Engineer: The target is a Rhodococcus general stress protein with an FMN-binding split barrel domain: MAAENVEKLHALLRTLDTVMVTTVDDQNRLISRPMALRMGDFGGTLFFLAPTNSRIISHIAARSAVNISFTSANSSVSLTGTADFTTNYNSVAEHWHSMLAPWLPRGTTGAALIEVTIDEARFWSVPHGSTGATGA

The starting nanobody is: QVQLQESGGGSVQAGGSLRLSCVASGSTFSTSYFDWYRQAPGKQRELVAGIGPDGSTNYGDFVKGRFTISRDNAKNTVYLQMDSLKPEDTAVYYCAALAPVSDNWARTYWGHGTQVTVSS

Co-folded model of the target and the binder:
């Protein structure tokens, strides 16, 4: 049972287009925004692209703690992670894909690559016909 | 609980090779995902390579092509073959595993690290 949880997490992540990423701002508030997830070569690290001058980059520069979450009709996931970023052109370009164009209309120009190492994963399923109560 | 023990680090001249090993004990090795990370003094920890239960692999941008990750499920061991080493590869290398704690909870477990030193 427990071993299936990690396999289910990876299977779910491969199907996701967009997840919510939460960072800590300079007033110690939790700030969330949707971000495109490209799930290619997953090994416990997730990658995102964002404009270098965006709020998420300034938050991560000051505080590395992040959360990544997704909720669907049948599943919910919460990932506790540690984030860093780079503006190295080759690293950014290697993670670019045309599907990101709606999120980054200028492509790799002025973009940063965010790397999130997963520290913990929590996930829930809502069985059919249940009251929706789950462990936290 | 998963316990991870790295070995195979040491000192080598630039252009040389090392093979790191990570032996896992505890939970289910064959269904776990494993990563190698490295951290040099004063720098952030960075992904070197990862390998899934299906044998799928990924590599950090700067090390891809020179390093190869592999796994041996019979020995509960993950390997990192490091070729064409450069002084910039000098770091402590950590094995990490994302493994279940319970039915709805997984966490990353870390080894203690092994030092790799590459002399110019």
């Amino acid at each position: 049972m427990a071993a299936e949880n990690v396999e289910k997490l990876h299977a779910l992540l491969r199907t996701l287009d967009t997840v919510m990423v939460t960072t800590v701002d300079d007033q110690n508030r939790l700030i969330s925004r949707p971000m495109a997830l490209r799930m290619g070569d997953f090994g416990g690290t997730l990658f995102f692209l964002a404009p270098t001058n965006s709020r998420i980059i300034s938050h991560i520069a000051a505080r590395s703690a992040v959360n990544i979450s997704f909720t669907s009709a049948n599943s919910s996931v919460s990932l506790t992670g540690t984030a860093d970023f780079t503006t190295n052109y080759n690293s950014v370009a290697e993670h670019w894909h045309s599907m990101l164009a709606p999120w980054l209309p200028r492509g790799t120009t002025g973009a940063a690559l965010i790397e999130v190492t997963i520290d913990e994963a929590r996930f829930w399923s809502v069985p059919h016909g249940s009251t929706g109560a789950t462990g936290a | 609980q998963v316990q991870l023990q790295e070995s195979g680090g040491g000192s080598v001249q630039a252009g040389g090779s090392l093979r790191l090993s990570c032996v896992a004990s505890g939970s289910t090795f064959s269904t776990s995902y494993f990563d190698w990370y490295r951290q040099a003094p004063g720098k952030q920890r960075e992904l070197v390579a990862g390998i899934g239960p299906d044998g799928s692999t990924n590599y950090g941008d700067f090390v891809k092509g020179r390093f190869t990750i592999s796994r041996d499920n019979a020995k509960n061991t993950v390997y990192l073959q490091m070729d064409s080493l450069k002084p910039e590869d000098t770091a402590v290398y950590y094995c990490a595993a994302l493994a279940p704690v319970s039915d709805n909870w997984a966490r990353t477990y870390w080894g203690h690290g092994t030092q790799v030193t590459v002399s110019s």

How does it sit?

Analyst: Every structure and binding verdict here is computed from a modeled interface, not measured. Numbering runs sequentially along each chain.

The binder's CDR3 loop lies along a target strand, with Asn104, Ala106 and Thr108 making backbone hydrogen bonds to target Phe123, Ala121 and Asp119. Binder Trp105 rests on target Glu120 and Arg122, while binder Thr31, Tyr33 and Pro100 cover the target's N-terminus and first helix. The framework contributes too, with Tyr37 hydrogen bonding to target Thr45.

Engineer: What happens with P100I and N104D in CDR3?

Analyst: The pair is predicted to be severely damaging and is dropped. Binder Pro100 originally nestles against target Ala2, Ala3 and Val6, and Asn104 pairs with the target strand. The mutant cannot be placed reliably, so its contacts cannot show which mutation is responsible.

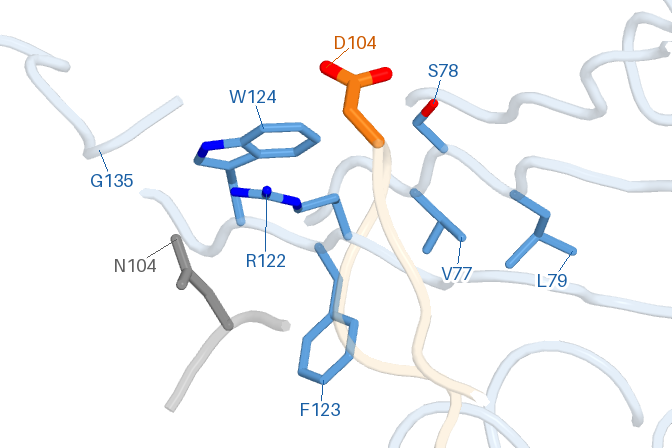
N104D is overlaid on the earlier pose near target Arg122, Phe123 and Trp124, with the old side chain gray, the new one orange and target residues blue. These views use one predicted model apiece and draw its polar contacts as dashes; the text goes by what most predictions agree on, which may be fewer bonds.

Engineer: And N58T in CDR2 with T108H in CDR3?

Analyst: This is also predicted to be very damaging, so the starting design stays. Binder Asn58 bonds to the backbone of target Asp41, and binder Thr108 to that of target Ile118. A histidine ring might fit poorly beside the strand, but without a dependable pose neither mutation can be blamed.

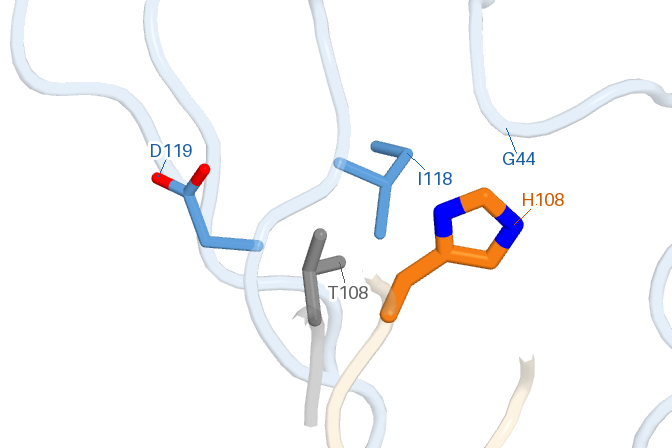
T108H is shown with target Gly44, Ile118 and Asp119.

Engineer: What about W105I alone?

Analyst: It is predicted to be advantageous, giving a new best design so far. Isoleucine still lies against target Glu120 and Arg122, although tryptophan's hydrogen bond to Glu120 goes, as does binder Arg107's packing there. Those losses don't explain the gain. Perhaps a beta-branched residue suits this extended stretch of backbone.

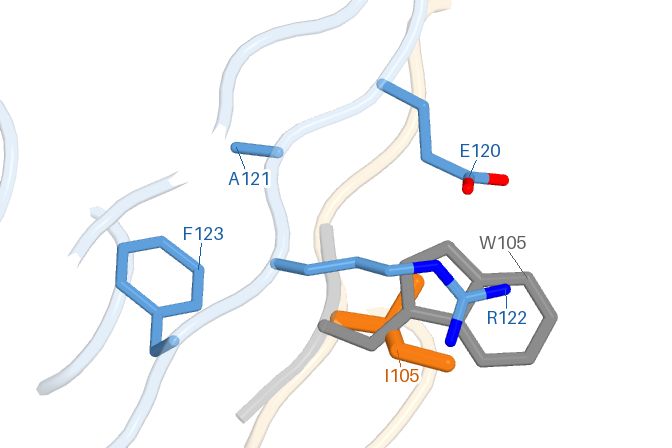
W105I appears beside target Glu120, Ala121, Arg122 and Phe123.

Engineer: Suppose N104D and T108R are added to that.

Analyst: Together they are predicted to be advantageous, and both are carried forward. Binder Asp104 keeps the backbone bond to target Phe123, though not the packing. Binder Arg108 preserves threonine's bonds and reaches farther, touching target Thr117 and bonding to the backbone of target Gly44. Binder Leu98 also meets target Ile118. Arginine's length and hydrogen bond donors plausibly help, but this mutant doesn't separate the two mutations.

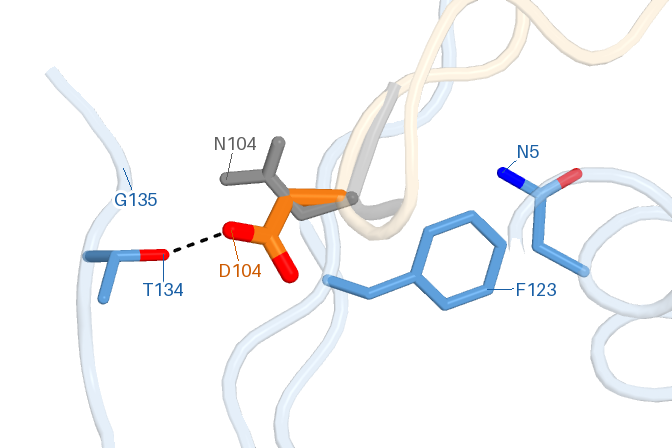
N104D is drawn with target Asn5, Phe123, Thr134 and Gly135.

Engineer: How does P100I with I105F fare?

Analyst: It is predicted to be strongly damaging, and neither mutation is kept. Binder Phe105 covers target Glu120 and Arg122 as isoleucine does, but loses a backbone bond to target Asn5. Binder Ile100 touches only target Val6, giving up Ala2 and Ala3. Both mutants containing P100I fare badly, which suggests that proline's compact ring matters for shaping the loop.

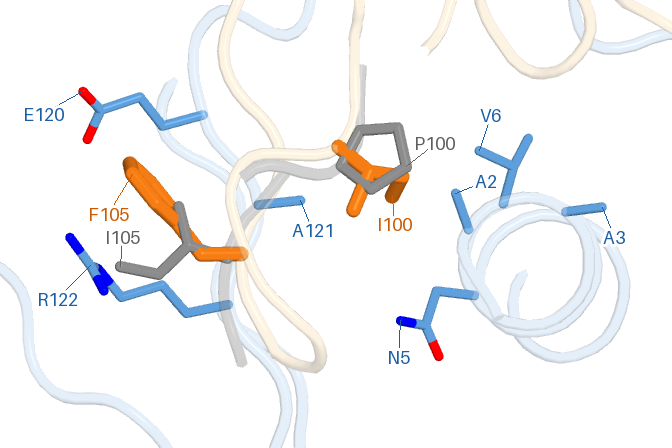
I105F and P100I are shown with target Ala2, Ala3, Val6, Glu120 and Arg122.

Engineer: What about T31V in CDR1 with L98Q in CDR3?

Analyst: That combination is predicted to be highly damaging. Binder Val31 keeps the contact with target Ala3. Binder Gln98 trades leucine's packing against target Ile118 for hydrogen bonds to target His10 and the Gly43 backbone, and binder Pro100 leaves target Val6. The new bonds may not repay the cost of burying a polar group, though T31V could contribute.

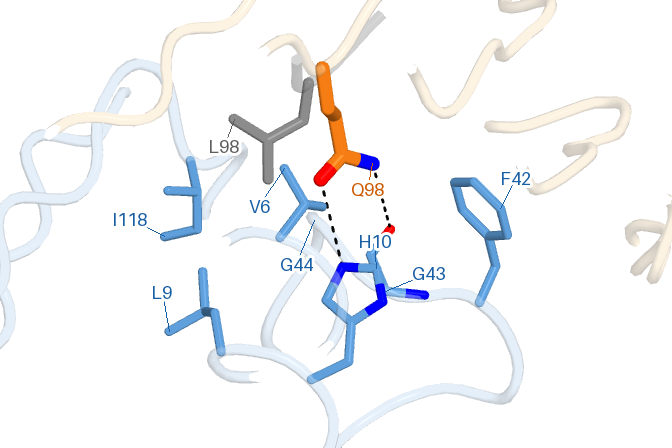
L98Q sits among target Val6, Leu9, His10, Gly43 and Ile118.

Engineer: And restoring two starting residues, with I105W and R108T?

Analyst: The reversal is predicted to be severely damaging. Binder Trp105 makes much the same contacts as isoleucine, while Thr108 lacks arginine's reach to target Gly44 and Thr117. Binder Arg107 also loses the salt bridge to target Glu120 that it has in the best design so far. This agrees with the earlier gains without apportioning them.

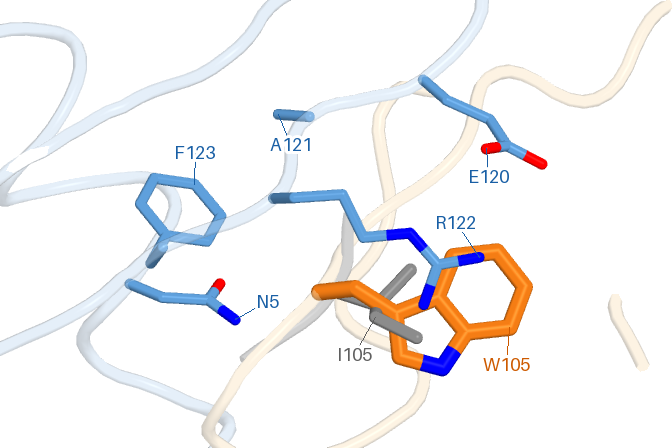
I105W is pictured near target Asn5, Glu120 and Arg122.

Engineer: What do T57G in CDR2 and L98V do?

Analyst: They are predicted to be very damaging, and the pose shifts. Binder Thr57 only grazes target Asp41, and glycine makes no lasting contact. Binder Val98 touches target Val6 instead of Ile118. Valine may be too short to reach leucine's partner, or glycine may loosen CDR2.

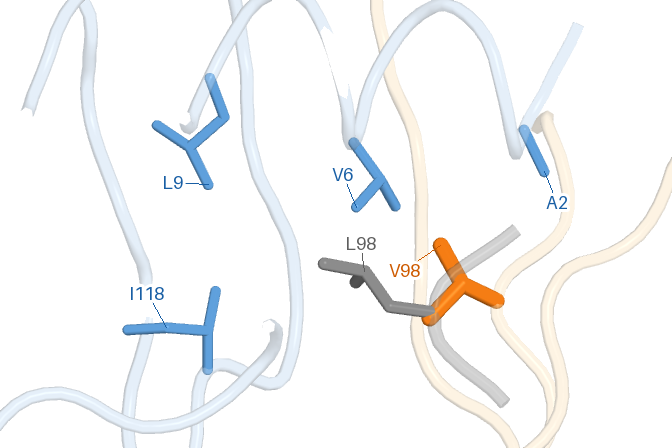
L98V is shown with target Ala2, Val6, Leu9 and Ile118.

Engineer: How about S56R, also in CDR2?

Analyst: It is predicted to be tolerated, with essentially no change, and is not adopted. Serine only brushes target His10. Arginine rests against it but brings a positive charge near target Arg14, so added packing and repulsion may cancel.

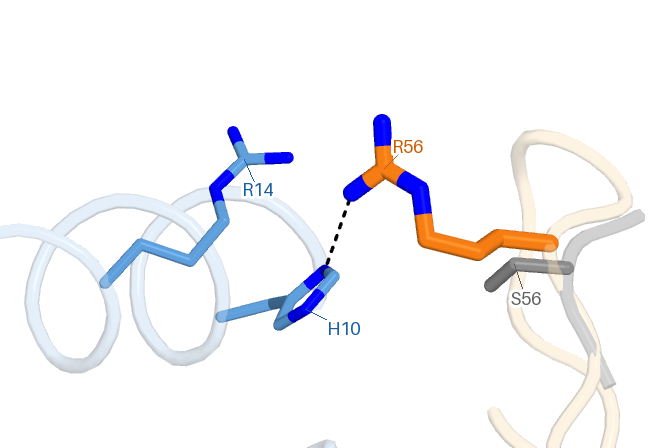
S56R appears with target His10 and Arg14.

Engineer: Back in CDR3, what does D104P do?

Analyst: Proline is predicted to be strongly damaging here. It retains the backbone bond to target Phe123 and adds packing there, but binder Ser102 and Ile105 both lose backbone bonds to target Asn5. Its constrained backbone may bend the neighboring loop away from the helix.

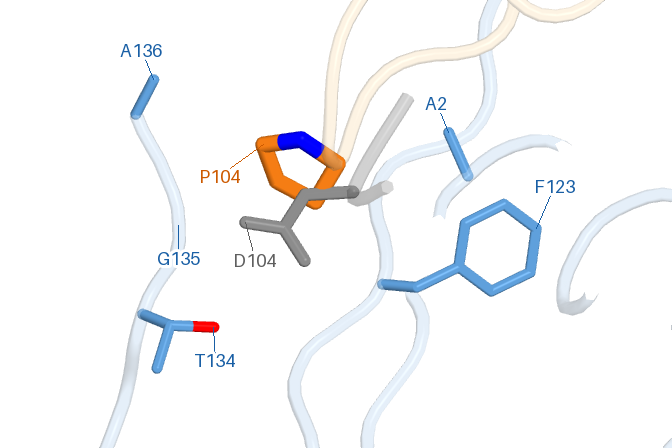
D104P is drawn near target Ala2, Phe123 and Gly135.

Engineer: And going back to asparagine, with D104N?

Analyst: That is predicted to be damaging, though less so than proline, and Asp104 stays. Asparagine keeps the backbone bond and adds contact with target Phe123, while binder Leu98 loses target Ile118. This single mutation shows that the predictions prefer aspartate in this setting. Its charge may suit nearby target Arg122, but no salt bridge appears to confirm that.

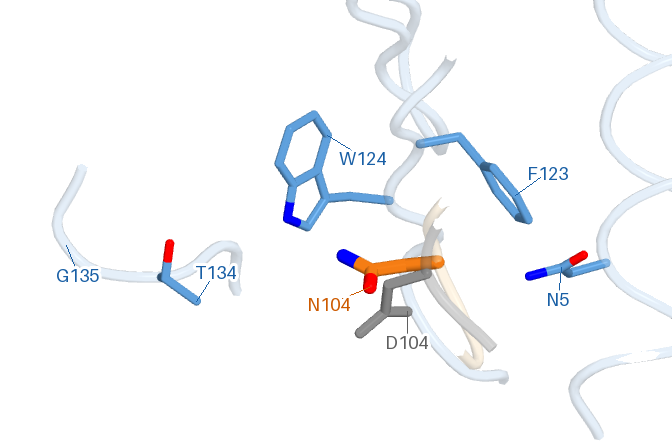
D104N is shown beside target Asn5, Phe123 and Trp124.

Engineer: What about S102M in the same loop?

Analyst: The mutant is predicted to be damaging. Either residue bonds through its backbone to target Asn5, so methionine adds bulk without a new partner. Binder Gln44, in the framework, loses contact with target Asp84, but the local contacts offer no clear explanation.

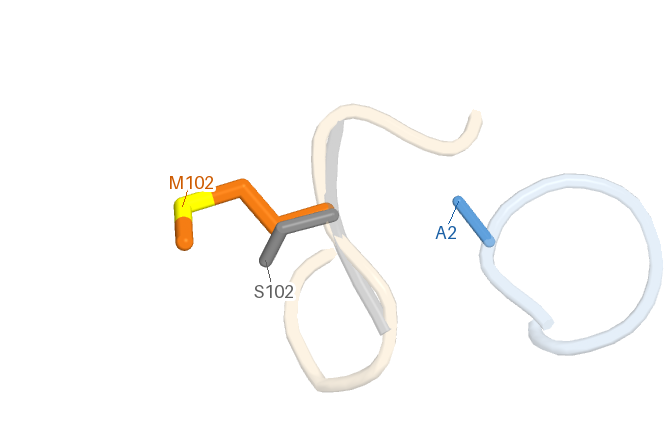
S102M is pictured with target Ala2.

Engineer: What follows from reversing a charge with R107D?

Analyst: It is predicted to be severely damaging. Binder Arg107 forms a salt bridge with target Glu120, despite lying near target Arg122. The mutant has no trustworthy pose, but aspartate would remove that attraction and probably be repelled by target Asp119 and Glu120.

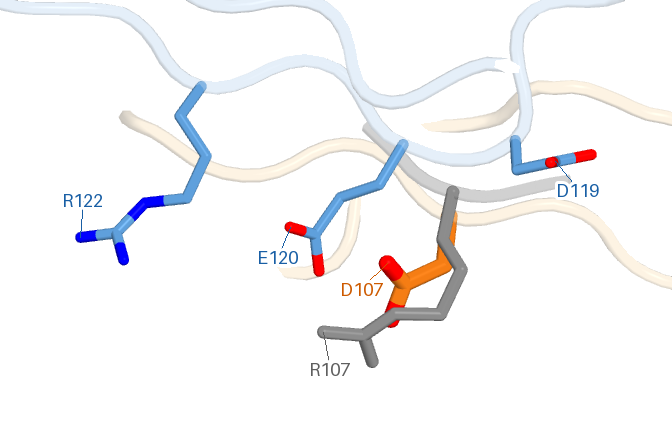
R107D is shown with target Asp119, Glu120 and Arg122.

Engineer: How do N58T and I105F behave together?

Analyst: The pair is predicted to be advantageous and joins Asp104 and Arg108 in the best design so far. Binder Asn58 by now only skims target Asp41 and Gly43, whereas threonine bonds to the Gly43 backbone and leans on target Phe47. Binder Phe105 keeps the packing against target Glu120 and Arg122 but loses the bond to target Asn5. Binder Tyr33 and Asp54 gain hydrogen bonds to target His10.

Threonine's hydroxyl and methyl groups seem suited to exposed backbone beside an aromatic ring, though neither mutation is isolated. Both appear earlier in damaging pairs, so a poor pair need not condemn each member.

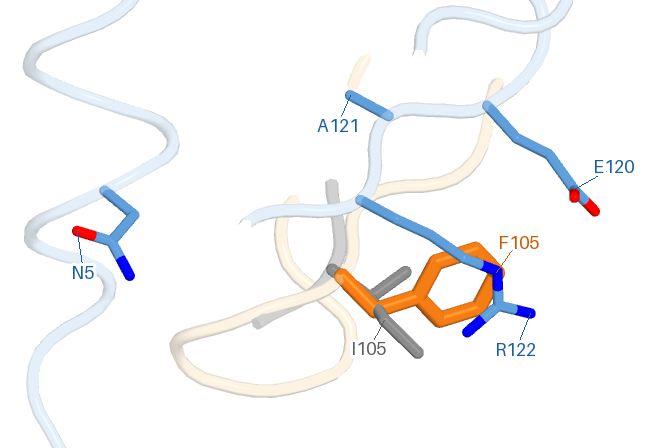
I105F is drawn with target Asn5, Glu120, Ala121 and Arg122.

Engineer: From there, what about D35E in CDR1 and I51L in CDR2?

Analyst: These are predicted to be highly damaging. Both original residues lightly touch the target loop around Gly43. Binder Glu35 now presses against that glycine, while Leu51 has no stable target contact. Binder Tyr33 loses its packing against target Leu9 and its bond to target His10, and binder Tyr37 loses its bond to target Thr117. Even conservative mutations may unsettle their neighbors.

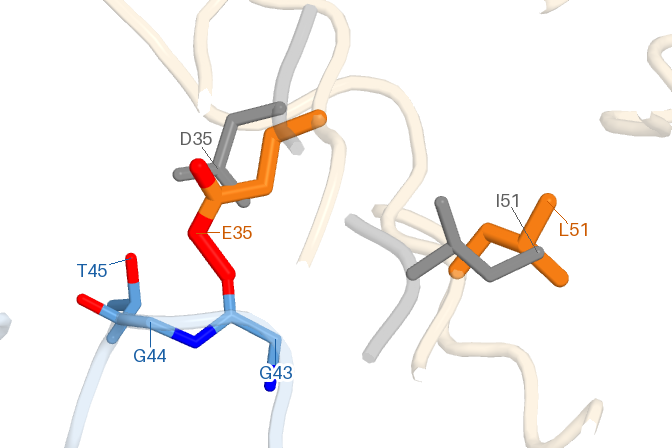
D35E and I51L appear with target Gly43, Gly44 and Thr45.

Engineer: What do S56G and R108G give?

Analyst: This mutant is predicted to be very damaging, and its placement is uncertain. Binder Ser56 at this stage bonds to the backbone of target Phe42, and binder Arg108 lies across target Thr117 and Asp119. Glycines remove both side chains and add flexibility, which plausibly weakens both patches.

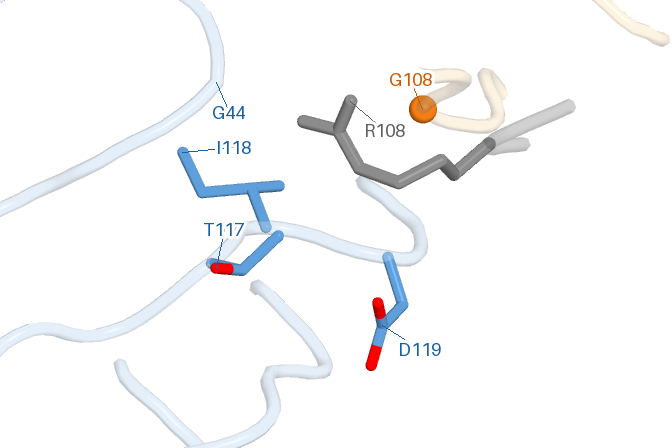
R108G is shown with target Gly44, Thr117, Ile118 and Asp119.

Engineer: And L98I with A106Y in CDR3?

Analyst: They are predicted to be severely damaging, with no reliable pose. Binder Leu98 rests on target Ile118, while binder Ala106 tucks against target Val6 and pairs with the Ala121 backbone. Tyrosine may be too large for that space between helix and strand, although isoleucine's different branching could also hurt.

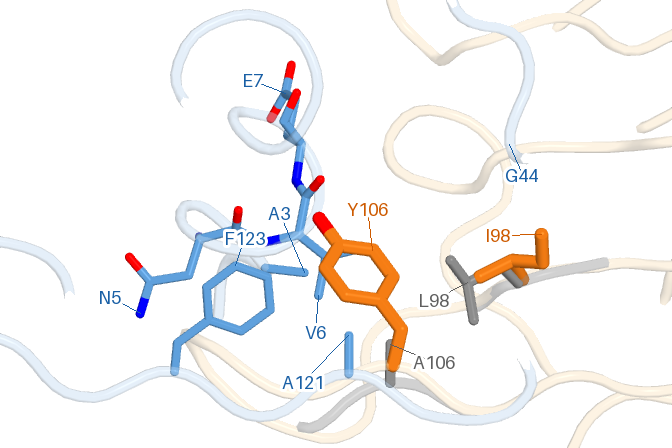
A106Y and L98I are overlaid on the earlier pose near target Val6, Gly44, Ala121 and Phe123.

Engineer: Which design is best overall?

Analyst: The one carrying N58T, N104D, W105F and T108R relative to the start. It is predicted to be far better than the starting design, and its interface is modeled with confidence.

Its sequence is: QVQLQESGGGSVQAGGSLRLSCVASGSTFSTSYFDWYRQAPGKQRELVAGIGPDGSTTYGDFVKGRFTISRDNAKNTVYLQMDSLKPEDTAVYYCAALAPVSDDFARRYWGHGTQVTVSS

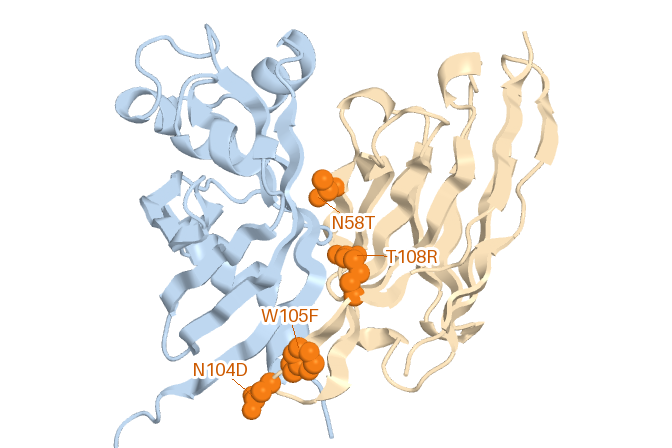
The final complex shows the target in pale blue and the binder in pale orange, with side chains that differ from the start as orange spheres.

Engineer: So what does this target want from a binder?

Analyst: The predictions favor a CDR3 whose backbone pairs with target Phe123, Ala121 and Asp119 through binder positions 104, 106 and 108. Along that binder stretch, they prefer aspartate at 104 and isoleucine or phenylalanine at 105. They favor Arg107 opposite target Glu120 and, judging from paired mutations, a small Ala106 and a long Arg108.

The best design also keeps nonpolar contacts from binder Leu98 to target Ile118 and from binder Pro100 to target Ala3 and Val6. Binder Tyr33, Tyr37 and Thr58 combine packing with hydrogen bonds around the target's first helix and Gly43 loop, while binder position 56 has room for arginine, at least before the last gain.

The predictions argue against an acid at binder position 107, proline at 104 and methionine at 102. With less certainty about the individual cause, they also discourage replacing Leu98 or Pro100, enlarging Ala106, altering Asp35 and Ile51 together, or introducing glycines along the interface.